A leucine on one helix of the target offers a greasy patch in a site otherwise rich in charge, with an aspartate beside it and an arginine and a glutamate further along the helix. The target is a Smr/MutS family protein from an unclassified Acidocella, possibly a single domain of it, and the binder is a 121-residue nanobody. All structures and binding outcomes here are computed, and none comes from an assay. Numbering is sequential along each chain and follows no antibody scheme.

Target sequence: ALEGAPAGLDKATWAKFRTQKIRAEARLDLHGHTATHAHAEVRRFLEAAHDLHMRCVEIITGQGEVIARELPHWLNAPGLRPLILAISHPHARNRGAVRVLLRRIRA

Starting nanobody: QVQLQESGGGLVQPGGSLRLSCAASGRTVSDYLNSWFRQAPGKEREFVAVALPDGSTAFYADSVQGRFTVSRDDAKNTVYLQMNSLKPEDTAVYYCAIGERRPGRPPIMYWGQGTQVTVSS

Structure prediction before any mutation:
């Protein structure tokens, strides 16, 4: 599962990520999307971000409950889970944003 | 052999527009991610925009969202970056890049030589 402190991530990097010290390099805003379109967009976004060697990205789900509830399930699916090192909700009062720390592509 | 050649950079006043082009040879751009990065003096290279192979999906850095548009012309094998409402902080060398995915290995990134964009009064 992706919740909580991830095994294998050094504590300094986790602390920086959790407190937003690692800059998100790209942002996907899902406002106005149906759940089906949002799911496809998330998949394409994370695959592209990983292929471009990005370290951290942000996904905005908005105020709606459907996409926000489904996003953790999408991120845990076999097609995306291997790309992801950690996730966090950096805005305690606004749960409509999720930060994703991506696994590095080894050279 | 892949070659990417950027053009269209120059000097522009704040609020102005430029359109960058990236002519590709050796690869068909519609088969790959088509991306733009930029590097300002003294800063790390940063992501600007990417177009997915399907032609209808693009993603942008937060700093350029709503002002820049990536597109391509498959007949000319050329990728474009339309830059509107330019600001001094957009001053940078802009690079075109495409990514070729390999099974079980890191993607190969092919880079152009860059084109200078300067936003100044």

At the start, binder residues Leu33, Ser35, Phe37, Phe47, Val50 and Met109 surround target Leu52. Binder Asp54, Asp62 and Arg101 form salt bridges with target Arg44, Arg27 and Asp51, respectively. Each step edits the running best, initially this design, and is compared with it.

## Step 1: positions 35 and 107

Leucine in place of Ser35 (CDR1), with threonine in place of Pro107 (CDR3), is predicted to hurt binding. Leu35 still meets target Leu52, but binder Phe47 no longer does. Pro107 rests against target Asp51 and Ile105, whereas threonine only grazes Asp51. Either loss could matter, and neither edit is kept.

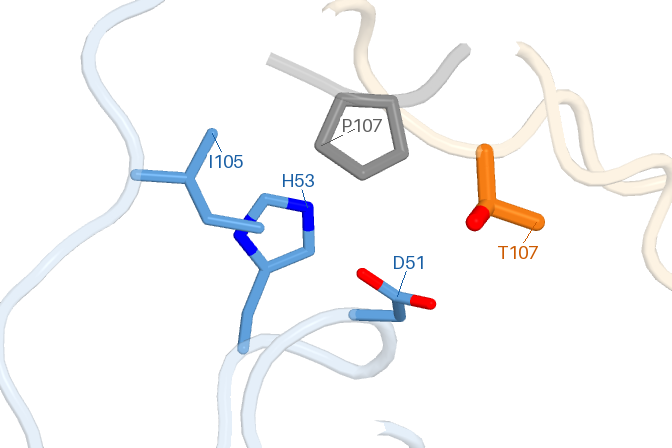
Threonine in place of Pro107 near target Asp51, His53 and Ile105, with the old side chain gray, the new one orange and target residues blue. Dashes in these pictures mark polar contacts in a single prediction; the text goes by what most predictions agree on, which may be fewer bonds.

## Step 2: positions 50, 57, 59 and 107

According to the prediction, tyrosine in place of Val50, lysine in place of Thr57, methionine in place of Phe59 and leucine in place of Pro107 make the binder far worse at holding the target. No reliable complex emerges. In CDR2, Val50 normally touches target Leu52, and Phe59 lies against target Leu28, Arg44 and Phe45. Disturbing both nonpolar contacts may be too much.

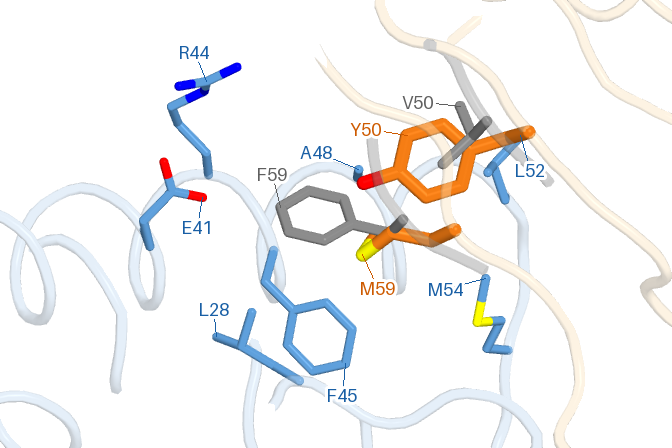
Methionine at 59 and tyrosine at 50, with target Leu28, Arg44, Phe45 and Leu52.

## Step 3: positions 33 and 99

Lysine in place of Leu33, with leucine in place of Gly99, is a predicted gain for binding. In CDR1, Lys33 keeps the contact with target Ala48, gives up target Leu52 and forms a salt bridge with target Asp51. In CDR3, Leu99 packs against that aspartate, where glycine has no steady contact. Charge pairing, added packing or both may be responsible. This design becomes the running best.

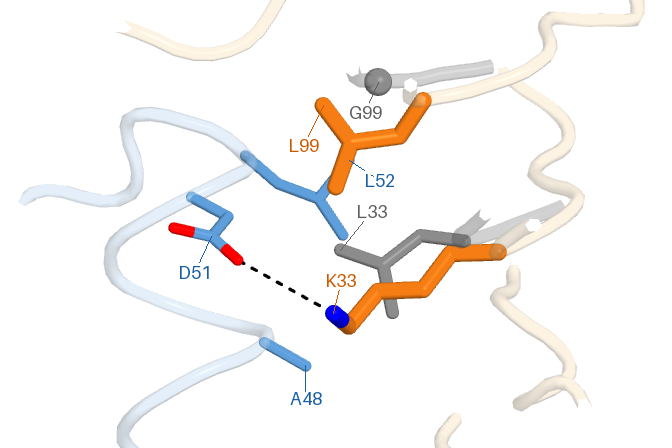
Lysine at 33 and leucine at 99, with target Ala48, Asp51 and Leu52.

## Step 4: positions 35, 50, 57 and 101

Threonine in place of Ser35, aspartate in place of Val50, methionine in place of Thr57 and lysine in place of Arg101 are predicted to hurt binding badly. The model finds no dependable placement. Aspartate is a plausible culprit, since it puts a charge where valine covers target Leu52, but it is not tested alone.

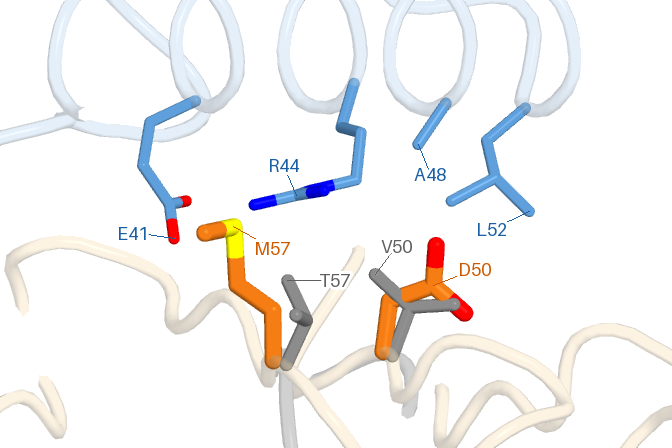
Aspartate at 50 and methionine at 57, laid onto the earlier pose, with target Glu41, Arg44, Ala48 and Leu52.

## Step 5: positions 35 and 57

Phenylalanine in place of Ser35, with serine in place of Thr57, leaves the binder far worse at holding the target in the prediction. The pose is uncertain. Both original residues make only glancing contacts, Ser35 with target Leu52 and Thr57 with target Glu41 and Arg44, so lost contacts explain little.

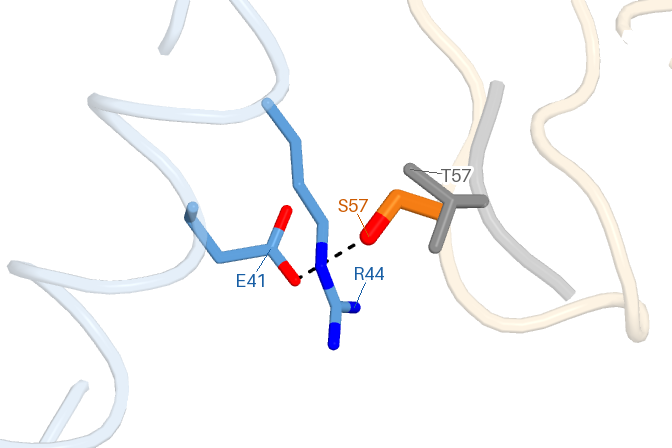
Serine in place of Thr57, with target Glu41 and Arg44.

## Step 6: positions 59 and 107

As modelled, glycine in place of Phe59, with methionine in place of Pro107, is a large loss for binding. No credible pose remains. Glycine removes the ring lying against target Leu28, Arg44, Phe45 and Ala48, while methionine replaces a rigid residue beside target Asp51 and Ile105. Either could unseat the binder.

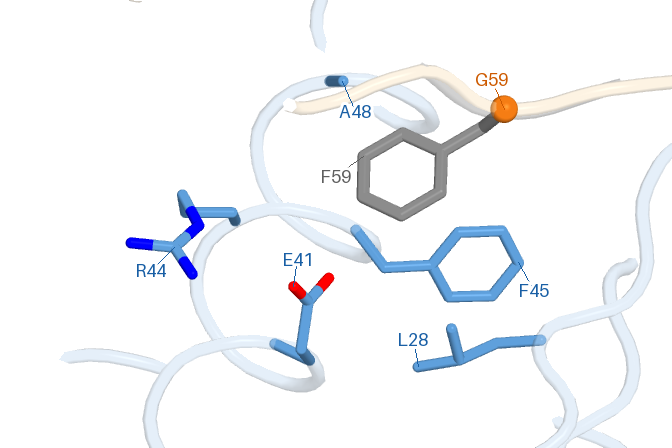
Glycine in place of Phe59, laid onto the earlier pose, with target Leu28, Arg44, Phe45 and Ala48.

## Step 7: positions 32, 33, 106 and 109

Leucine in place of Tyr32, methionine in place of Lys33, glycine in place of Pro106 and leucine in place of Met109 are predicted to hurt binding. Met33 touches target Ala48 and Leu52 but cannot pair with Asp51, and Gly106 loses target Ile105. Position 32 stays out of steady contact, and Leu109 retains target Leu52. The cost cannot be assigned to one edit.

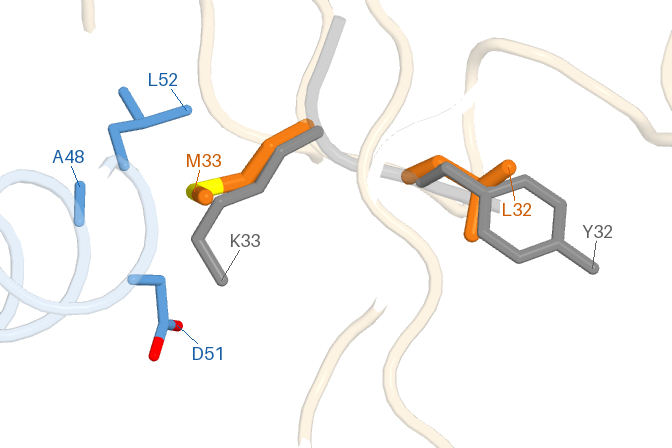
Methionine at 33 and leucine at 32, with target Ala48, Asp51 and Leu52.

## Step 8: positions 35, 57, 59 and 99

According to the prediction, arginine in place of each of Ser35, Thr57 and Leu99, with lysine in place of Phe59, makes the binder far worse at holding the target. The pose changes. Arg35 and Arg99 pair with target Asp51, and Arg57 has no steady partner. Lys59 leaves the pocket around target Phe45 for Glu25, His53 and Met54. The new salt bridges apparently do not make up for the original fit.

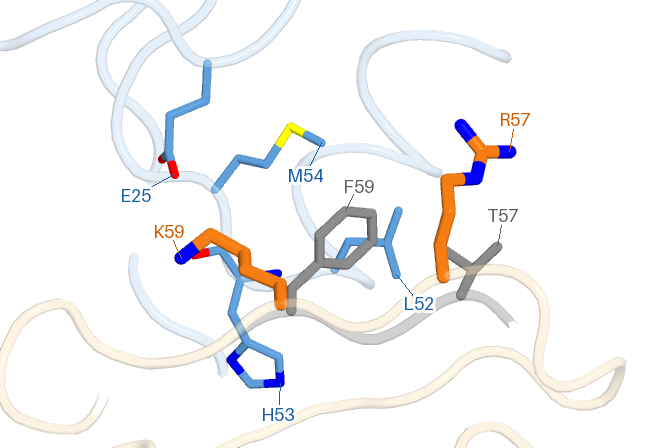
Lysine at 59 and arginine at 57, with the old binder laid onto the new pose beside target Glu25, His53 and Met54.

## Step 9: positions 52, 59, 101 and 107

Histidine in place of Leu52, methionine in place of Phe59, tyrosine in place of Arg101 and serine in place of Pro107 amount to a large predicted loss for binding. The complex cannot be placed with confidence. The edits remove the Phe59 ring and the charge that Arg101 offers target Asp51, and they alter residues touching target Arg44 and Ile105. Their effects are inseparable.

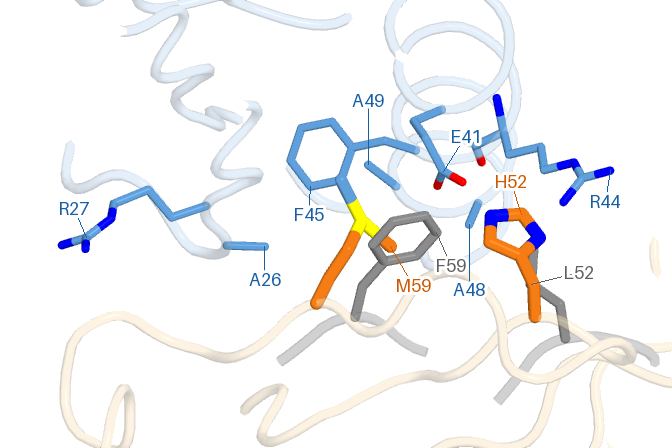
Methionine at 59 and histidine at 52, with target Glu41, Arg44, Phe45 and Ala48.

## Step 10: position 57

Serine in place of Thr57 is predicted to help binding. Threonine only brushes target Glu41 and Arg44, while serine forms a hydrogen bond with Glu41. Losing the methyl group probably lets the hydroxyl turn toward the carboxylate. The edit joins the running best. It also points to Phe35 as the problem in step 5, perhaps because the ring crowds target Leu52.

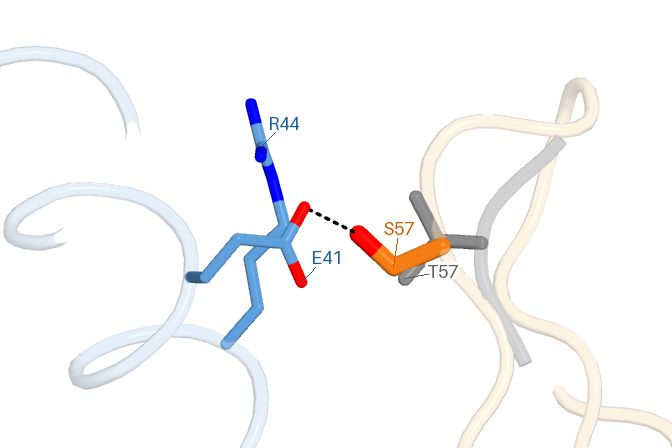
Serine in place of Thr57, with target Glu41 and Arg44.

## Step 11: positions 59 and 99

In the prediction, tryptophan in place of Phe59, with tyrosine in place of Leu99, makes the binder worse at holding the target. Trp59 gains target Glu41 and Ala48 but loses Leu28, while Tyr99 keeps target Asp51 and Leu52. Binder Ser56 and Arg101 add contacts with target Arg44 and Glu47. However, binder Lys33 leaves target Ala48, and binder Tyr60 loses its backbone hydrogen bond with target Arg27. The larger rings may shift the binder out of register.

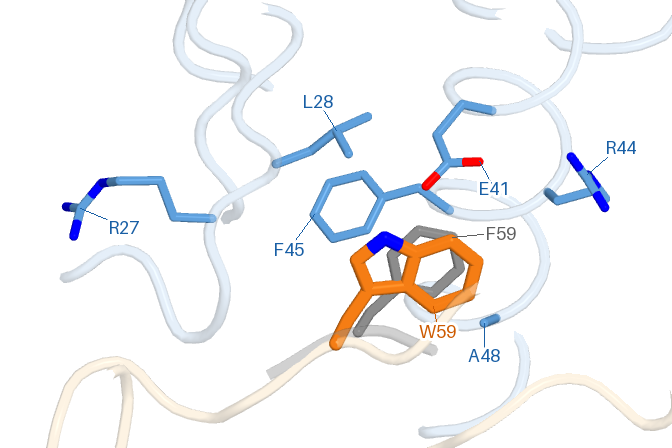
Tryptophan in place of Phe59, with target Arg27, Leu28, Arg44 and Phe45.

## Step 12: positions 33, 52, 56 and 108

Glutamate in place of Lys33, threonine in place of Leu52, arginine in place of Ser56 and threonine in place of Ile108 are a large loss for modelled binding. Glu33 turns the salt bridge with target Asp51 into a meeting of like charges, a likely penalty. Arg56 similarly approaches target Arg44, which Thr52 still touches. Position 108 has no steady contact, and the backbone bond from binder Tyr60 to target Arg27 disappears.

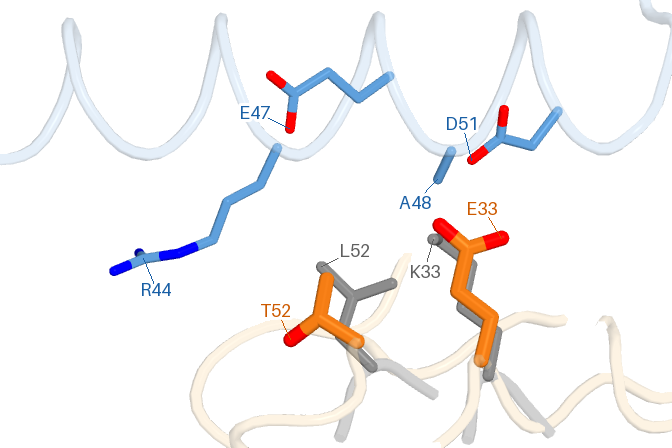
Glutamate at 33 and threonine at 52, with target Arg44, Ala48 and Asp51.

## Step 13: positions 33, 52, 59 and 101

Asparagine in place of Lys33, glutamate in place of Leu52, tyrosine in place of Phe59 and lysine in place of Arg101 are predicted to hurt binding severely. No trustworthy pose results. Asparagine cannot form the salt bridge with target Asp51, and tyrosine may push a hydroxyl into the nonpolar pocket by target Leu28 and Phe45. Neither explanation is isolated.

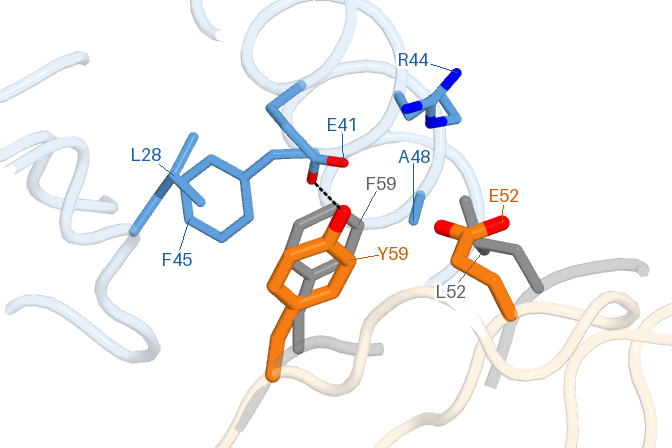
Tyrosine at 59 and glutamate at 52, with target Leu28, Glu41, Arg44 and Phe45.

## Step 14: positions 33, 59, 99 and 106

According to the prediction, tyrosine in place of Lys33, lysine in place of Phe59, valine in place of Leu99 and valine in place of Pro106 make the binder far worse at holding the target. Its placement is unresolved. Lysine seems ill suited to the pocket at target Phe45, although the other edits also alter residues touching target Asp51, Leu52 and Ile105.

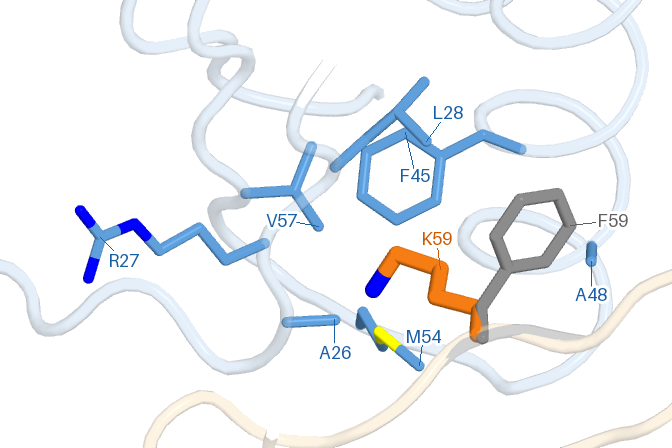
Lysine in place of Phe59, laid onto the earlier pose, with target Leu28, Phe45 and Ala48.

## Step 15: positions 33 and 108

Threonine in place of both Lys33 and Ile108 is a large predicted loss for binding. Thr33, perhaps too short, reaches neither target Ala48 nor Asp51. Binder Phe59, Leu99 and Arg101 also lose packing against target Arg44, Leu52 and Asp51, respectively. Position 108 has no steady contact either way, but an effect on the shape of CDR3 cannot be excluded.

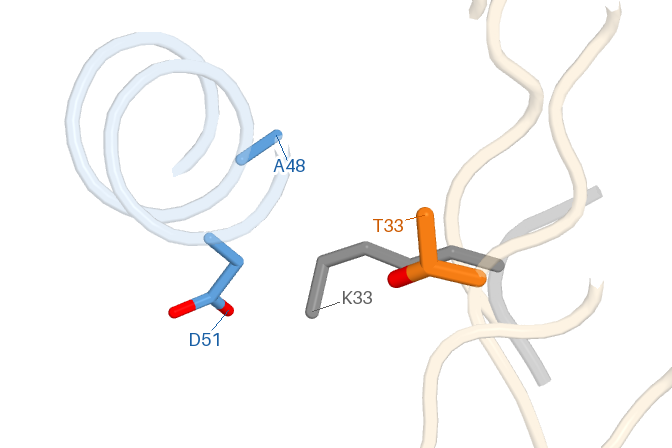
Threonine in place of Lys33, with target Ala48 and Asp51.

## Step 16: position 59

Valine in place of Phe59 is predicted to hurt binding greatly. This edit alone leaves no convincing pose. Valine is nonpolar but probably too small to span target Leu28, Arg44 and Phe45 as the flat ring does. Loss of that ring may therefore contribute to the earlier setbacks involving this position.

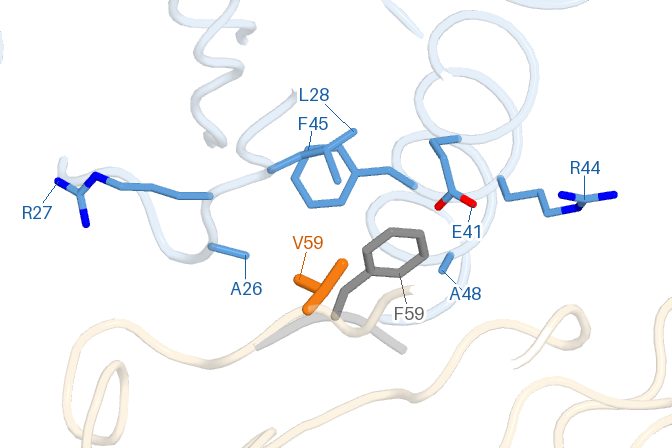
Valine in place of Phe59, with target Leu28, Arg44 and Phe45.

## Step 17: positions 33, 52, 56 and 101

In the prediction, leucine in place of Lys33, threonine in place of Leu52, arginine in place of Ser56 and lysine in place of Arg101 make the binder better at holding the target. Leu33 keeps target Ala48 without a salt bridge, Lys101 preserves the pairing with target Asp51, and Thr52 still meets target Arg44. The contacts do not explain the gain: Arg56 sits near the like charge of Arg44, and binder Pro106 and Pro107 lose target Ile105 and Asp51, respectively.

All four edits enter the running best. Thr52 and Arg56 also appear in step 12, which casts suspicion on Glu33 or Thr108 there.

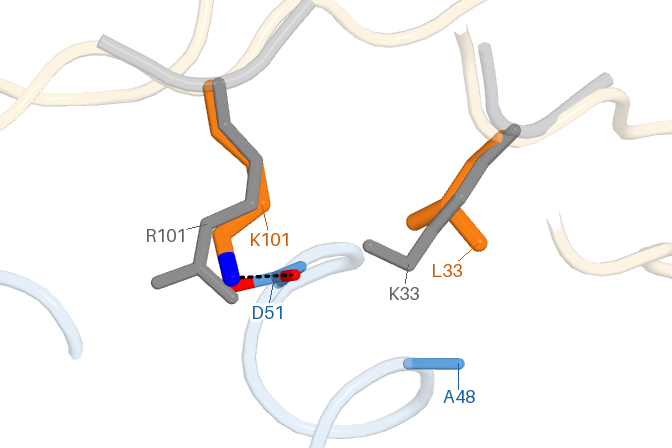
Leucine at 33 and lysine at 101, with target Ala48 and Asp51.

## Step 18: positions 35 and 56

As modelled, valine in place of Ser35, with histidine in place of Arg56, is a non-event for binding. Val35 packs against target Leu52 as binder Phe37 loses that contact. His56 removes the like-charge pairing with target Arg44, and binder Asp54 regains its salt bridge there. These shifts may offset one another, and the running best is unchanged.

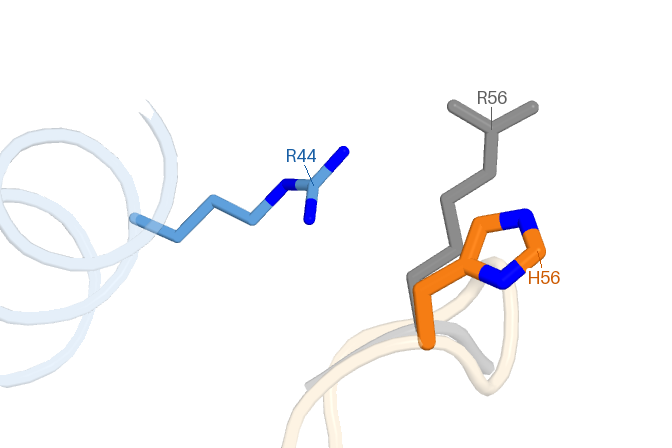
Histidine in place of Arg56, with target Arg44.

## Step 19: positions 52 and 57

Leucine in place of Thr52, with threonine in place of Ser57, is predicted to hurt binding sharply. Position 52 still touches target Arg44, but Thr57 loses the hydrogen bonds that serine makes with target Glu41 and Arg44. Binder Leu33 also leaves target Ala48, which binder Phe59 now touches. The result agrees with step 10, though the leucine may share the blame.

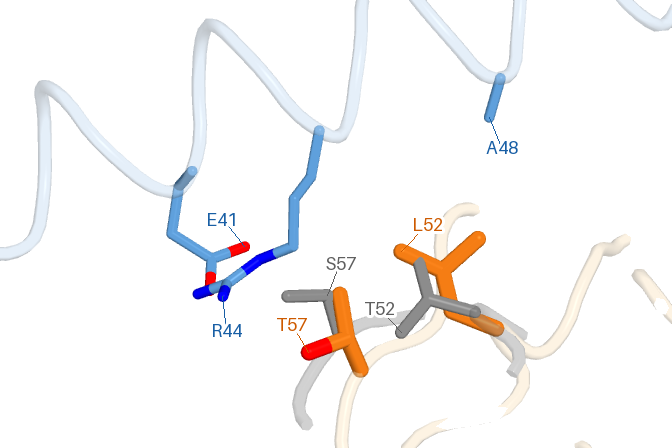
Threonine at 57 and leucine at 52, with target Glu41, Arg44 and Ala48.

## The resulting design

The design from step 17 is the overall best, with a confidently modelled interface and far better predicted binding than the start. It differs from the start at Thr52, Arg56, Ser57, Leu99 and Lys101.

Final nanobody: QVQLQESGGGLVQPGGSLRLSCAASGRTVSDYLNSWFRQAPGKEREFVAVATPDGRSAFYADSVQGRFTVSRDDAKNTVYLQMNSLKPEDTAVYYCAILEKRPGRPPIMYWGQGTQVTVSS

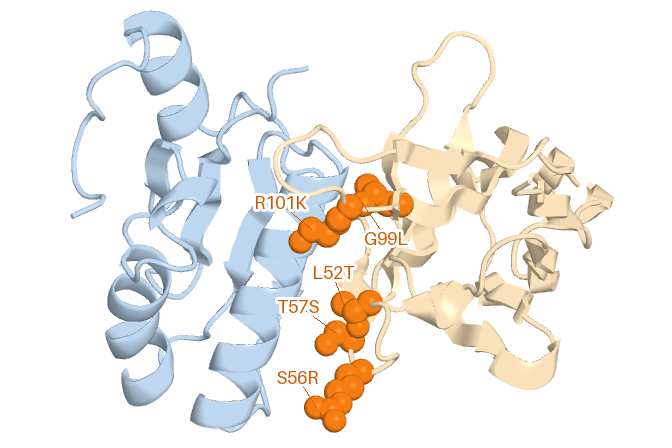
The final complex, with the target pale blue, the binder pale orange and side chains that differ from the start as orange spheres.

## What the target wants

The predictions favor phenylalanine at binder position 59, against target Leu28, Arg44 and Phe45, and serine at 57, hydrogen bonded to target Glu41 and Arg44. Single edits support both choices, and every variant that replaces Phe59 fares worse.

With less direct evidence, they favor nonpolar cover for target Leu52 from binder Phe37, Phe47, Val50 and Leu99, and lysine or arginine at 101 opposite target Asp51. Leucine or lysine at 33 reaches target Ala48. The best design also holds target Arg27 through binder Asp62 and the backbone of Tyr60, and keeps prolines at 106 and 107 against target Ala107 and Ile105.

The predictions argue against a bulky ring at 35 and, more tentatively, against acidic residues at 33 or 50 and threonine at 108. They do not reward extra salt bridges that come at the expense of the original pose.